The target was the cupin domain-containing protein WbuC, a cupin fold metalloprotein from Bacteroidales.

Target sequence: MNIQTIDKELLVELHQKAVANERKRMNFDLRTSALDQSQRMLNALEPGTQVPVHRHMETAETTICIEGYLEVVLYAEASGQDETGGERKFVEVSRVTLCPREGKYGVQIPLGVWHSVDVKEPSTIFEAKDGAYVAQ

Starting nanobody, numbered sequentially along the chain: QLQLVESGGGLVQAGGSLRLSCTASGSMVLAGWFRQGPGKEREFVAYIIWIAGDTYYADSVKGRFTISRDNAKNTLYLQMNSLKSEDTAVYYCAAPGYGKDLNQVWGKGTRVTVSS

The two are predicted to dock like this:
């Protein structure tokens, strides 16, 4: 097991890869294995990245912004059981600013809450959740 | 299966007040109010994170409406003050259900009519 430092050099490298990536983001996995009971990762995010509206059904999510400026967007589901077959409808209800230079470092999102991100400046976040990763 | 029943709707003059209730058959993790006016799509009104108590409002109702809950009664409330004719709608209570996907459960709605 190797010591993994999280420093400016790593973040620069991740952002260079994120800029080149079609999704305009790059993750860095901090798990010790795919079955790790703690999901931990860095995400380098560029403006223009598209993160779908999503939620976590069994765990809260902690997000810490190490550098940059982004907003975590919270939604309410407006879909009716009789209105939409397979496509959910969402209404934005709030935004949480993450910007370390303004003293706004992180957010914890309760289970079941729909959310996405709006990246204003190149940003690096650390994300943590309980439990092993379950592919969608 | 979670069931939601709204009450408290009625006819009220502009400037008046009403309090809506939504009684749930069980626990909720989050809950909210939506409304559908004549010829309009269903729209968000207010939302509460049940345990934490954080509240959120549509801009059109901020300062006039207050969402709250009584955990002991599994009941969600909407206090509506300074009512306007634009607030005329069927009001629906909504919360995630208990199934695998926590699919949204809706009440049947309660009608609010604001006369000028």
């Amino acid at each position: 097991m190797n010591i993994q430092t999280i420093d400016k050099e790593l973040l620069v490298e991740l952002h260079q890869k994120a800029v080149a990536n079609e999704r305009k983001r790059m993750n860095f996995d901090l798990r010790t294995s795919a079955l790790d009971q703690s999901q931990r990762m860095l995400n380098a995010l560029e403006p223009g990245t598209q993160v779908p509206v999503h939620r976590h059904m069994e765990t809260a999510e902690t997000t810490i912004c190490i550098e940059g400026y982004l907003e975590v967007v919270l939604y309410a589901e407006a879909s009716g059981q009789d209105e939409t077959g397979g496509e959910r409808k969402f209404v934005e209800v709030s935004r949480v600013t993450l910007c370390p230079r303004e003293g706004k470092y992180g957010v914890q999102i309760p289970l079941g809450v729909w959310h996405s991100v709006d990246v204003k400046e190149p940003s690096t976040i650390f994300e943590a959740k309980d439990g092993a990763y379950v592919a969608q | 299966q979670l069931q939601l029943v709204e009450s408290g709707g009625g006819l009220v003059q502009a400037g008046g007040s009403l309090r809506l209730s939504c009684t749930a058959s069980g626990s909720m993790v989050l809950a909210g109010w939506f409304r559908q006016g004549p010829g309009k799509e269903r729209e968000f009104v207010a939302y509460i994170i049940w345990i934490a108590g954080d509240t959120y409002y549509a801009d059109s109702v901020k300062g006039r409406f207050t969402i709250s809950r009584d955990n002991a009664k599994n009941t969600l409330y909407l206090q509506m003050n300074s009512l306007k004719s634009e607030d005329t709608a069927v009001y629906y209570c909504a919360a995630p259900g208990y199934g695998k996907d926590l699919n949204q459960v809706w009440g049947k709605g309660t009608r609010v009519t604001v006369s000028s």

All structures were computed models, and every effect on binding was predicted from them rather than measured.

The first mutant combined Leu102Ser and Asn103Asp in the nanobody, and its predicted binding was much stronger. Leu102 had rested against target Met57 and made a backbone hydrogen bond to target Arg55. Serine gave up that packing but made backbone bonds to both Arg55 and Arg88 of the target, while Asp103 lost the asparagine's bond to Arg88. Elsewhere, binder Asp101 lost its bond to Arg55, and binder Leu30, Ile49 and Tyr56 gained packing. This comparison could not credit either replacement alone. The mutant became the parent.

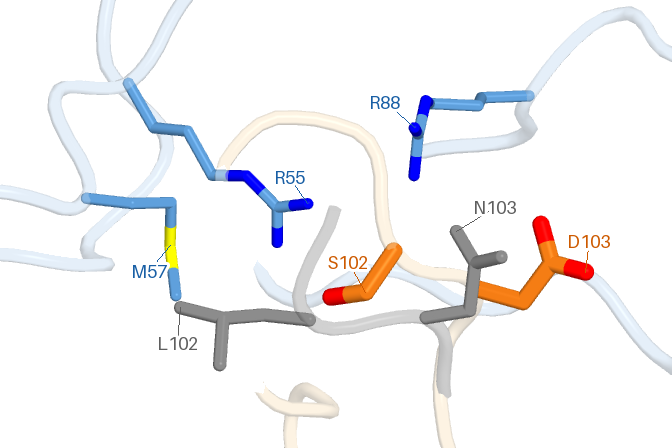
Leu102Ser and Asn103Asp, with old side chains gray, new ones orange, and target Arg55, Met57 and Arg88 blue. Each close-up shows one of several predicted models, with close polar atoms joined by dashes; the discussion ignores those that don't recur across predictions.

Gly97Met with Ser102Asp was predicted to be severely damaging, and the parent was kept. Gly97 had only grazed target Met57, and Ser102 had bonded to both target arginines. The mutant could not be placed reliably on the target, so its contacts and the share of each replacement were unknown.

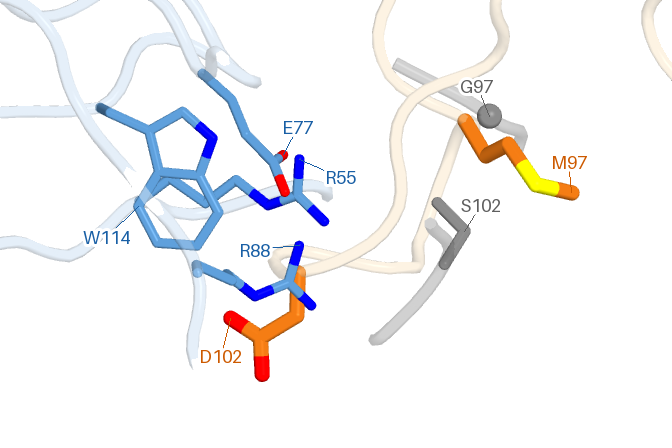
Gly97Met and Ser102Asp laid onto the parent's pose, with target Arg55, Glu77, Arg88 and Trp114.

Val29Leu strengthened predicted binding. Valine had touched target Leu111, and the longer leucine reached target Met57 as well, probably covering more of this nonpolar surface. Binder Ile49 also gained contact with target Val113. Leu29 was carried forward in the new parent.

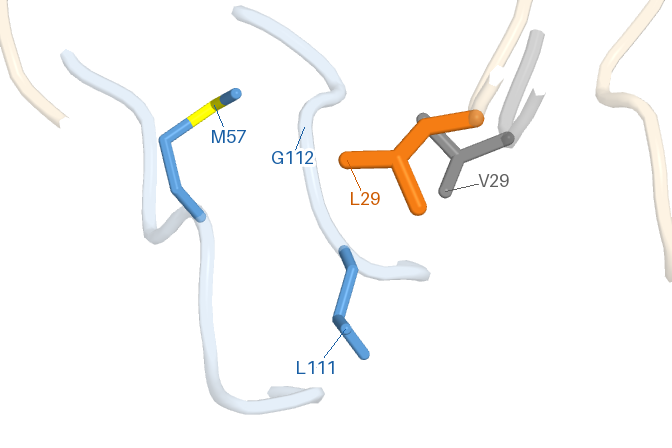
Val29Leu beside target Met57, Leu111 and Gly112.

Lys100Arg was predicted to be tolerated, without a gain, and was not adopted. Both residues made a backbone hydrogen bond to target Arg55, so the exchange preserved both the contact and the positive charge.

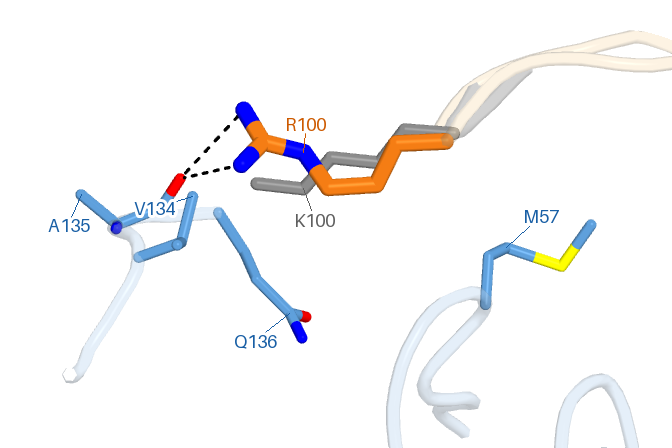
Lys100Arg with target Met57, Val134, Ala135 and Gln136.

Pro96Ala left predicted binding about the same, and the parent stayed. Proline had brushed target Arg55 and Met57, whereas alanine made no lasting contact. Gains elsewhere, including a salt bridge from binder Asp103 to target Arg88, may have offset losses such as the packing of binder Tyr47 against target Val93.

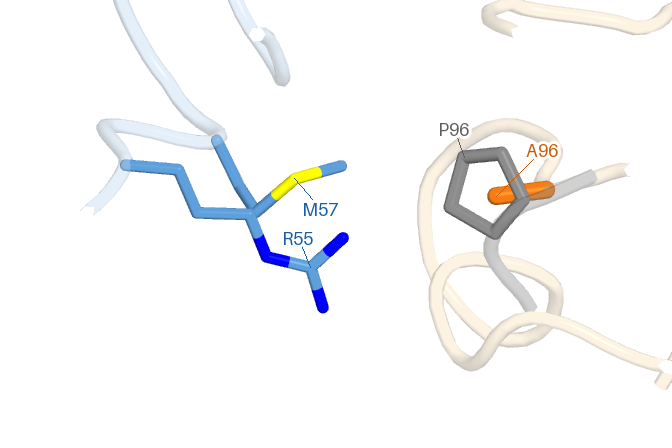
Pro96Ala near target Arg55 and Met57.

With Asp101Trp, predicted binding was much weaker, and the replacement was dropped. Tryptophan kept the backbone bond to target Arg88 and added one to target Arg55, while binder Asp103 gained a salt bridge to Arg88. These contacts did not explain the loss; the missing negative charge or the bulk of the ring may have mattered.

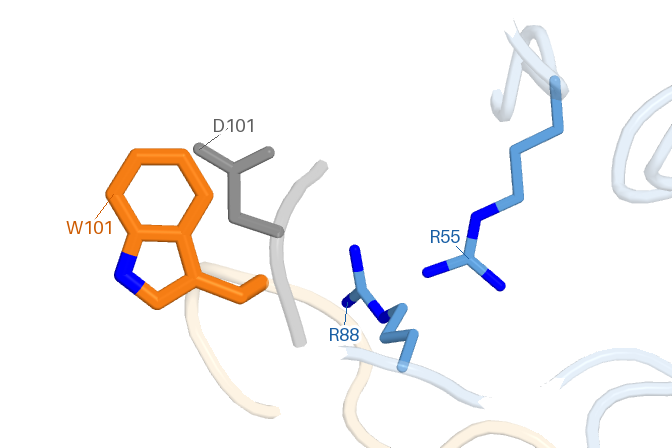
Asp101Trp with target Arg55 and Arg88.

Ser102Tyr was predicted to be tolerated but offered no advantage, so serine remained. Tyrosine kept the backbone bond to target Arg55 and lost the one to Arg88, while lying against target Met57 and hydrogen bonding to target Glu58. Binder Asp101 and Asp103 gained polar contacts, and binder Leu29 and Tyr47 lost packing, in what seemed an even trade.

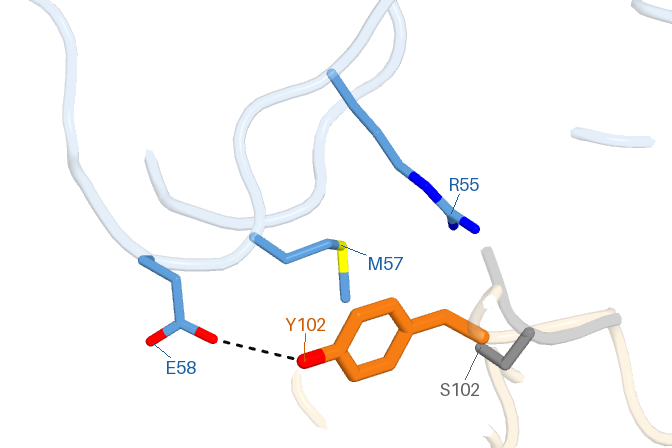
Ser102Tyr beside target Arg55, Met57 and Glu58.

Lys100Met weakened predicted binding and was set aside. The backbone bond to target Arg55 survived, and methionine added packing against target Gln136, so no lost contact accounted for the result. Since arginine had been tolerated, a positive charge here was plausibly useful.

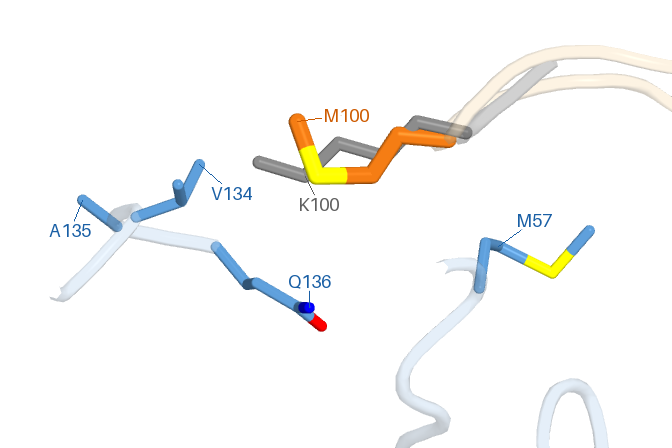
Lys100Met with target Met57, Val134, Ala135 and Gln136.

Ser102Arg was predicted to be damaging and was not kept. Like tyrosine, arginine held the backbone bond to target Arg55, lost the one to Arg88 and touched target Met57, which binder Leu29 no longer reached. It lacked tyrosine's bond to target Glu58, and its charge may have been unwelcome near the target's arginines.

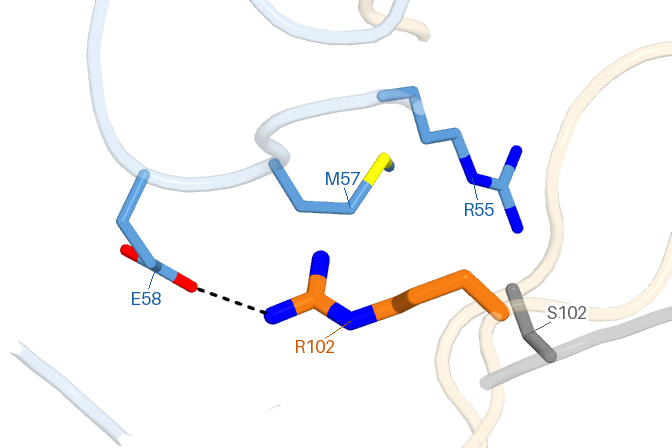
Ser102Arg near target Arg55, Met57 and Glu58.

The reversion Ser102Leu made predicted binding much weaker, and the parent stood. Leucine lay against target Arg55 and Met57 and kept the backbone bond to Arg55, but not to target Arg88. The tolerated tyrosine had lost the same contacts, so the difference may have been leucine's lack of a hydroxyl group. With Asp103 unchanged, this mutant isolated position 102 and suggested that serine had contributed to the first gain.

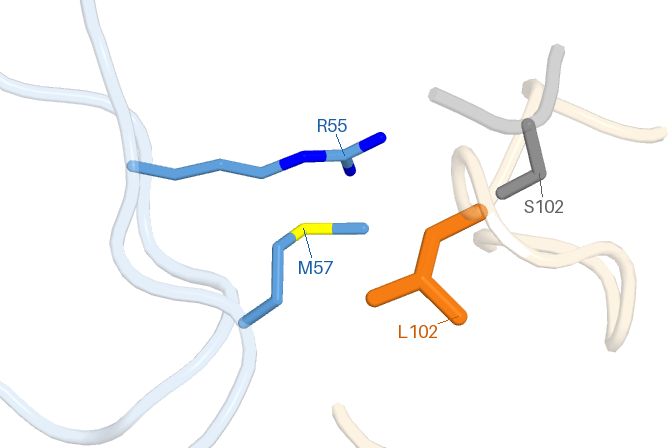
Ser102Leu beside target Arg55 and Met57.

Predicted binding was weaker with Ile49Phe, which was discarded. Isoleucine had spanned target Pro110 and Val113, but phenylalanine met only Val113, and binder Leu29, Tyr47 and Tyr56 each lost packing. The rigid ring probably fitted this patch poorly and shifted the interface.

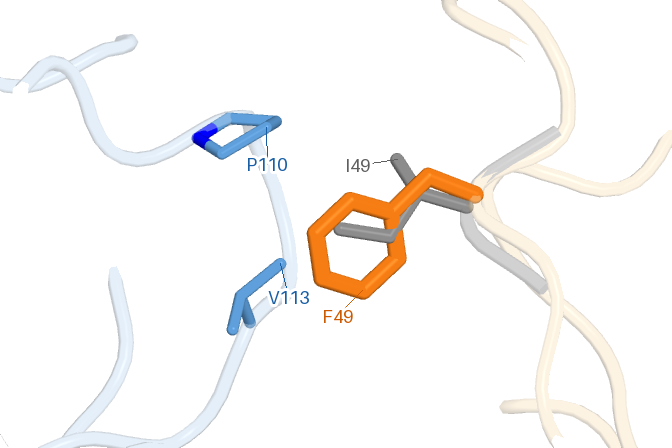
Ile49Phe with target Pro110 and Val113.

Ile49Leu was predicted to be neutral, and the parent retained isoleucine. Leucine preserved the contacts with target Pro110 and Val113, suggesting that aliphatic character and size mattered more than where the side chain branched.

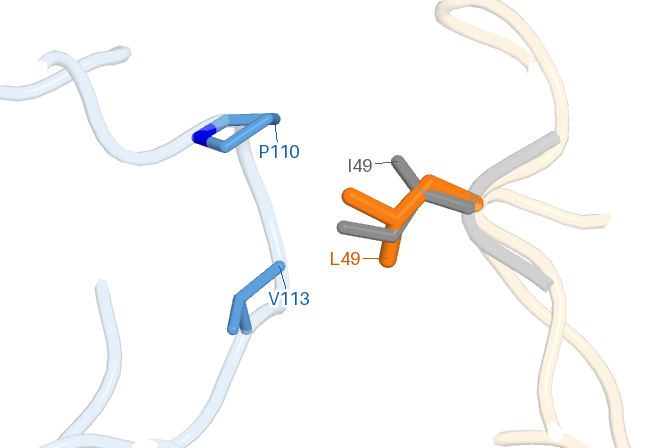
Ile49Leu with target Pro110 and Val113.

Ile49Gln was predicted to be highly damaging and was not taken forward. No dependable binding arrangement emerged, leaving the new contacts unknown. A polar amide would presumably be costly to bury against target Pro110 and Val113, where isoleucine had sat.

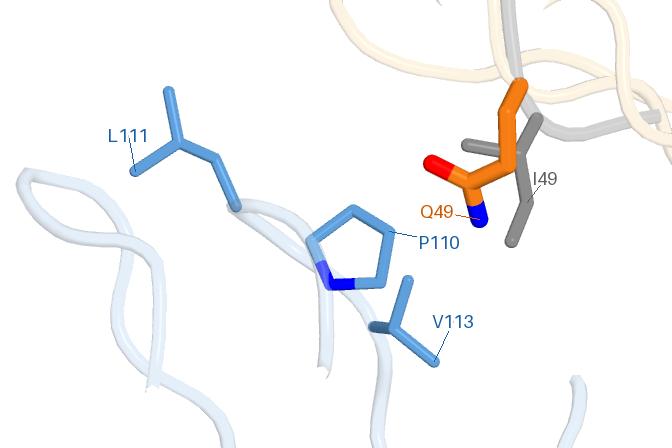
Ile49Gln near target Pro110, Leu111 and Val113.

Tyr56Thr greatly weakened predicted binding, so tyrosine stayed. Its ring had covered Leu74, Val93 and Ser94 on the target's strands, whereas threonine reached only Val93. Binder Leu29 and Ile49 also lost contacts with the target's loops, suggesting that the large side chain helped to seat the whole nanobody.

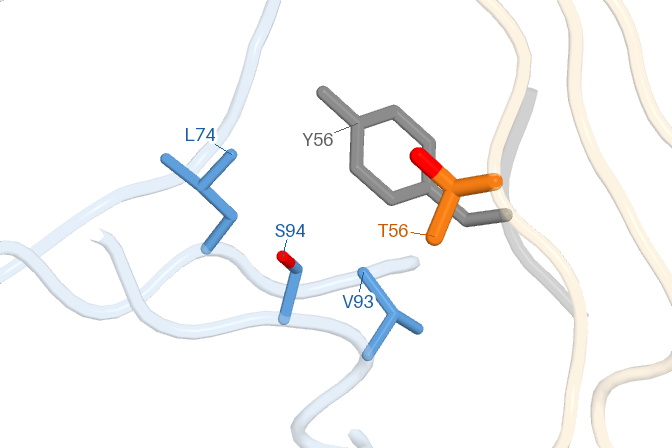
Tyr56Thr beside target Leu74, Val93 and Ser94.

For Gly97Tyr, predicted binding was far weaker, and the parent was unchanged. Glycine had made only glancing contact with target Met57, and the mutant's placement was too uncertain to interpret. The binder loop may have needed glycine's small size or backbone freedom, which would also fit the earlier mutant containing Met97.

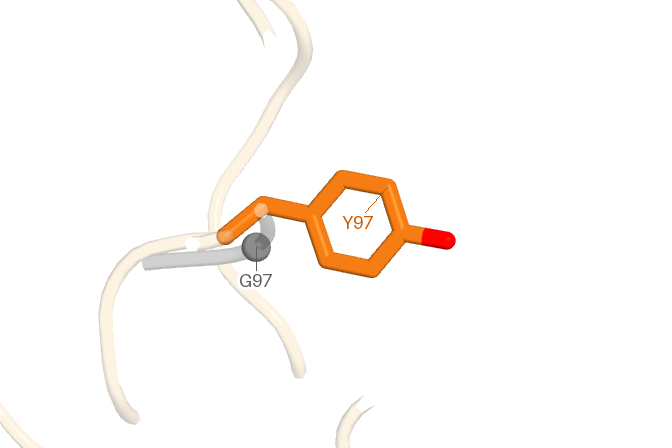
Gly97Tyr, with no target residue close enough to be drawn.

Ser102Asp together with Gln104Asn was predicted to be strongly damaging, and neither was retained. Asp102 kept the backbone bond to target Arg55 but lost that to Arg88. Gln104 had bonded to the backbone of target Glu77; the shorter asparagine still touched Glu77 and hydrogen bonded to it and to Arg55. Despite some new contacts elsewhere, binder Trp106 lost its bond to the target's Ser79 backbone and its packing against Gly80. Both mutants containing Asp102 fared badly, but neither isolated it.

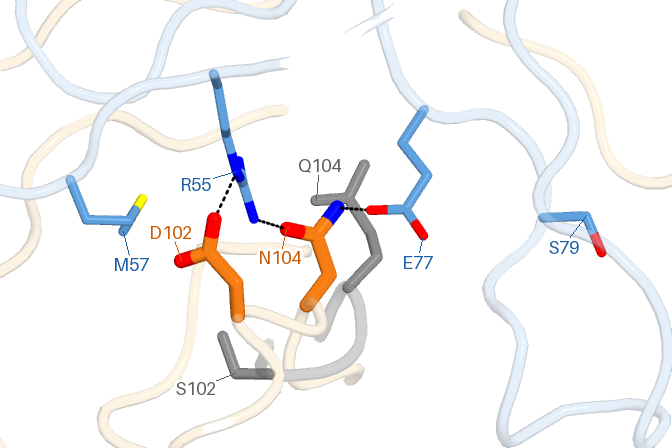
Ser102Asp and Gln104Asn with target Arg55, Met57, Glu77 and Ser79.

Leu30Val was predicted to be advantageous and was adopted. Leucine had pressed against target Gly112 and Val113, while valine only skimmed these and Leu111. Binder Leu29 gained contact with Gly112, and binder Tyr56 lost contact with target Leu74. The smaller residue may have let its neighbour settle against the loop, although the contacts gave no clear explanation.

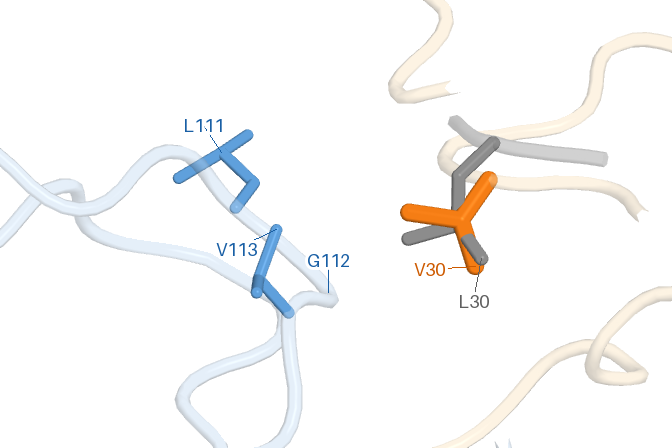
Leu30Val beside target Leu111, Gly112 and Val113.

This last mutant was the best design overall, carrying Val29Leu, Leu30Val, Leu102Ser and Asn103Asp. Its predicted binding was much stronger than that of the starting nanobody, and its interface was modelled with moderate confidence.

Final sequence: QLQLVESGGGLVQAGGSLRLSCTASGSMLVAGWFRQGPGKEREFVAYIIWIAGDTYYADSVKGRFTISRDNAKNTLYLQMNSLKSEDTAVYYCAAPGYGKDSDQVWGKGTRVTVSS

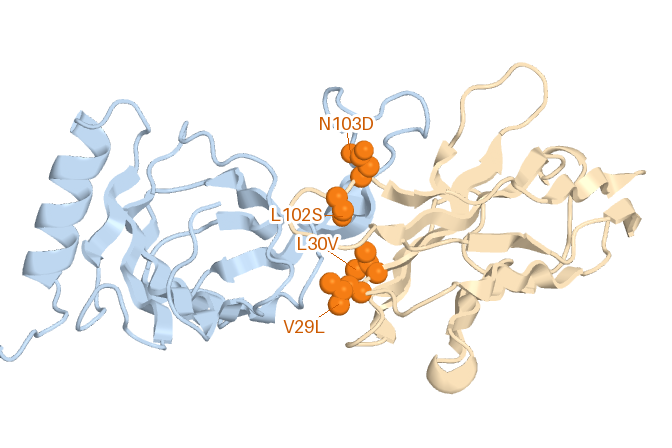
The final complex, with the target pale blue, the binder pale orange and side chains that differ from the start as orange spheres.

Overall, the predictions favored medium-sized aliphatic residues against the target loop from Pro110 to Val113: leucine at binder position 29, valine at 30, and isoleucine or leucine at 49. The target's strands were covered by binder Phe44, Tyr47 and Tyr56, and the stretch from target Glu77 to Gln81 by binder Phe34, Gln104, Trp106 and Gly107. Of these, only Tyr56 was tested alone. Around target Arg55 and Arg88, where backbone hydrogen bonds dominated, the favored binder residues were glycine at 97, lysine or arginine at 100, aspartate at 101, and serine or tyrosine at 102. The predictions argued against bulk at 97, methionine at 100, tryptophan at 101, leucine or arginine at 102, phenylalanine or glutamine at 49, threonine at 56, and the pairing of Asp102 with Asn104. Added contacts alone were a poor guide to stronger predicted binding.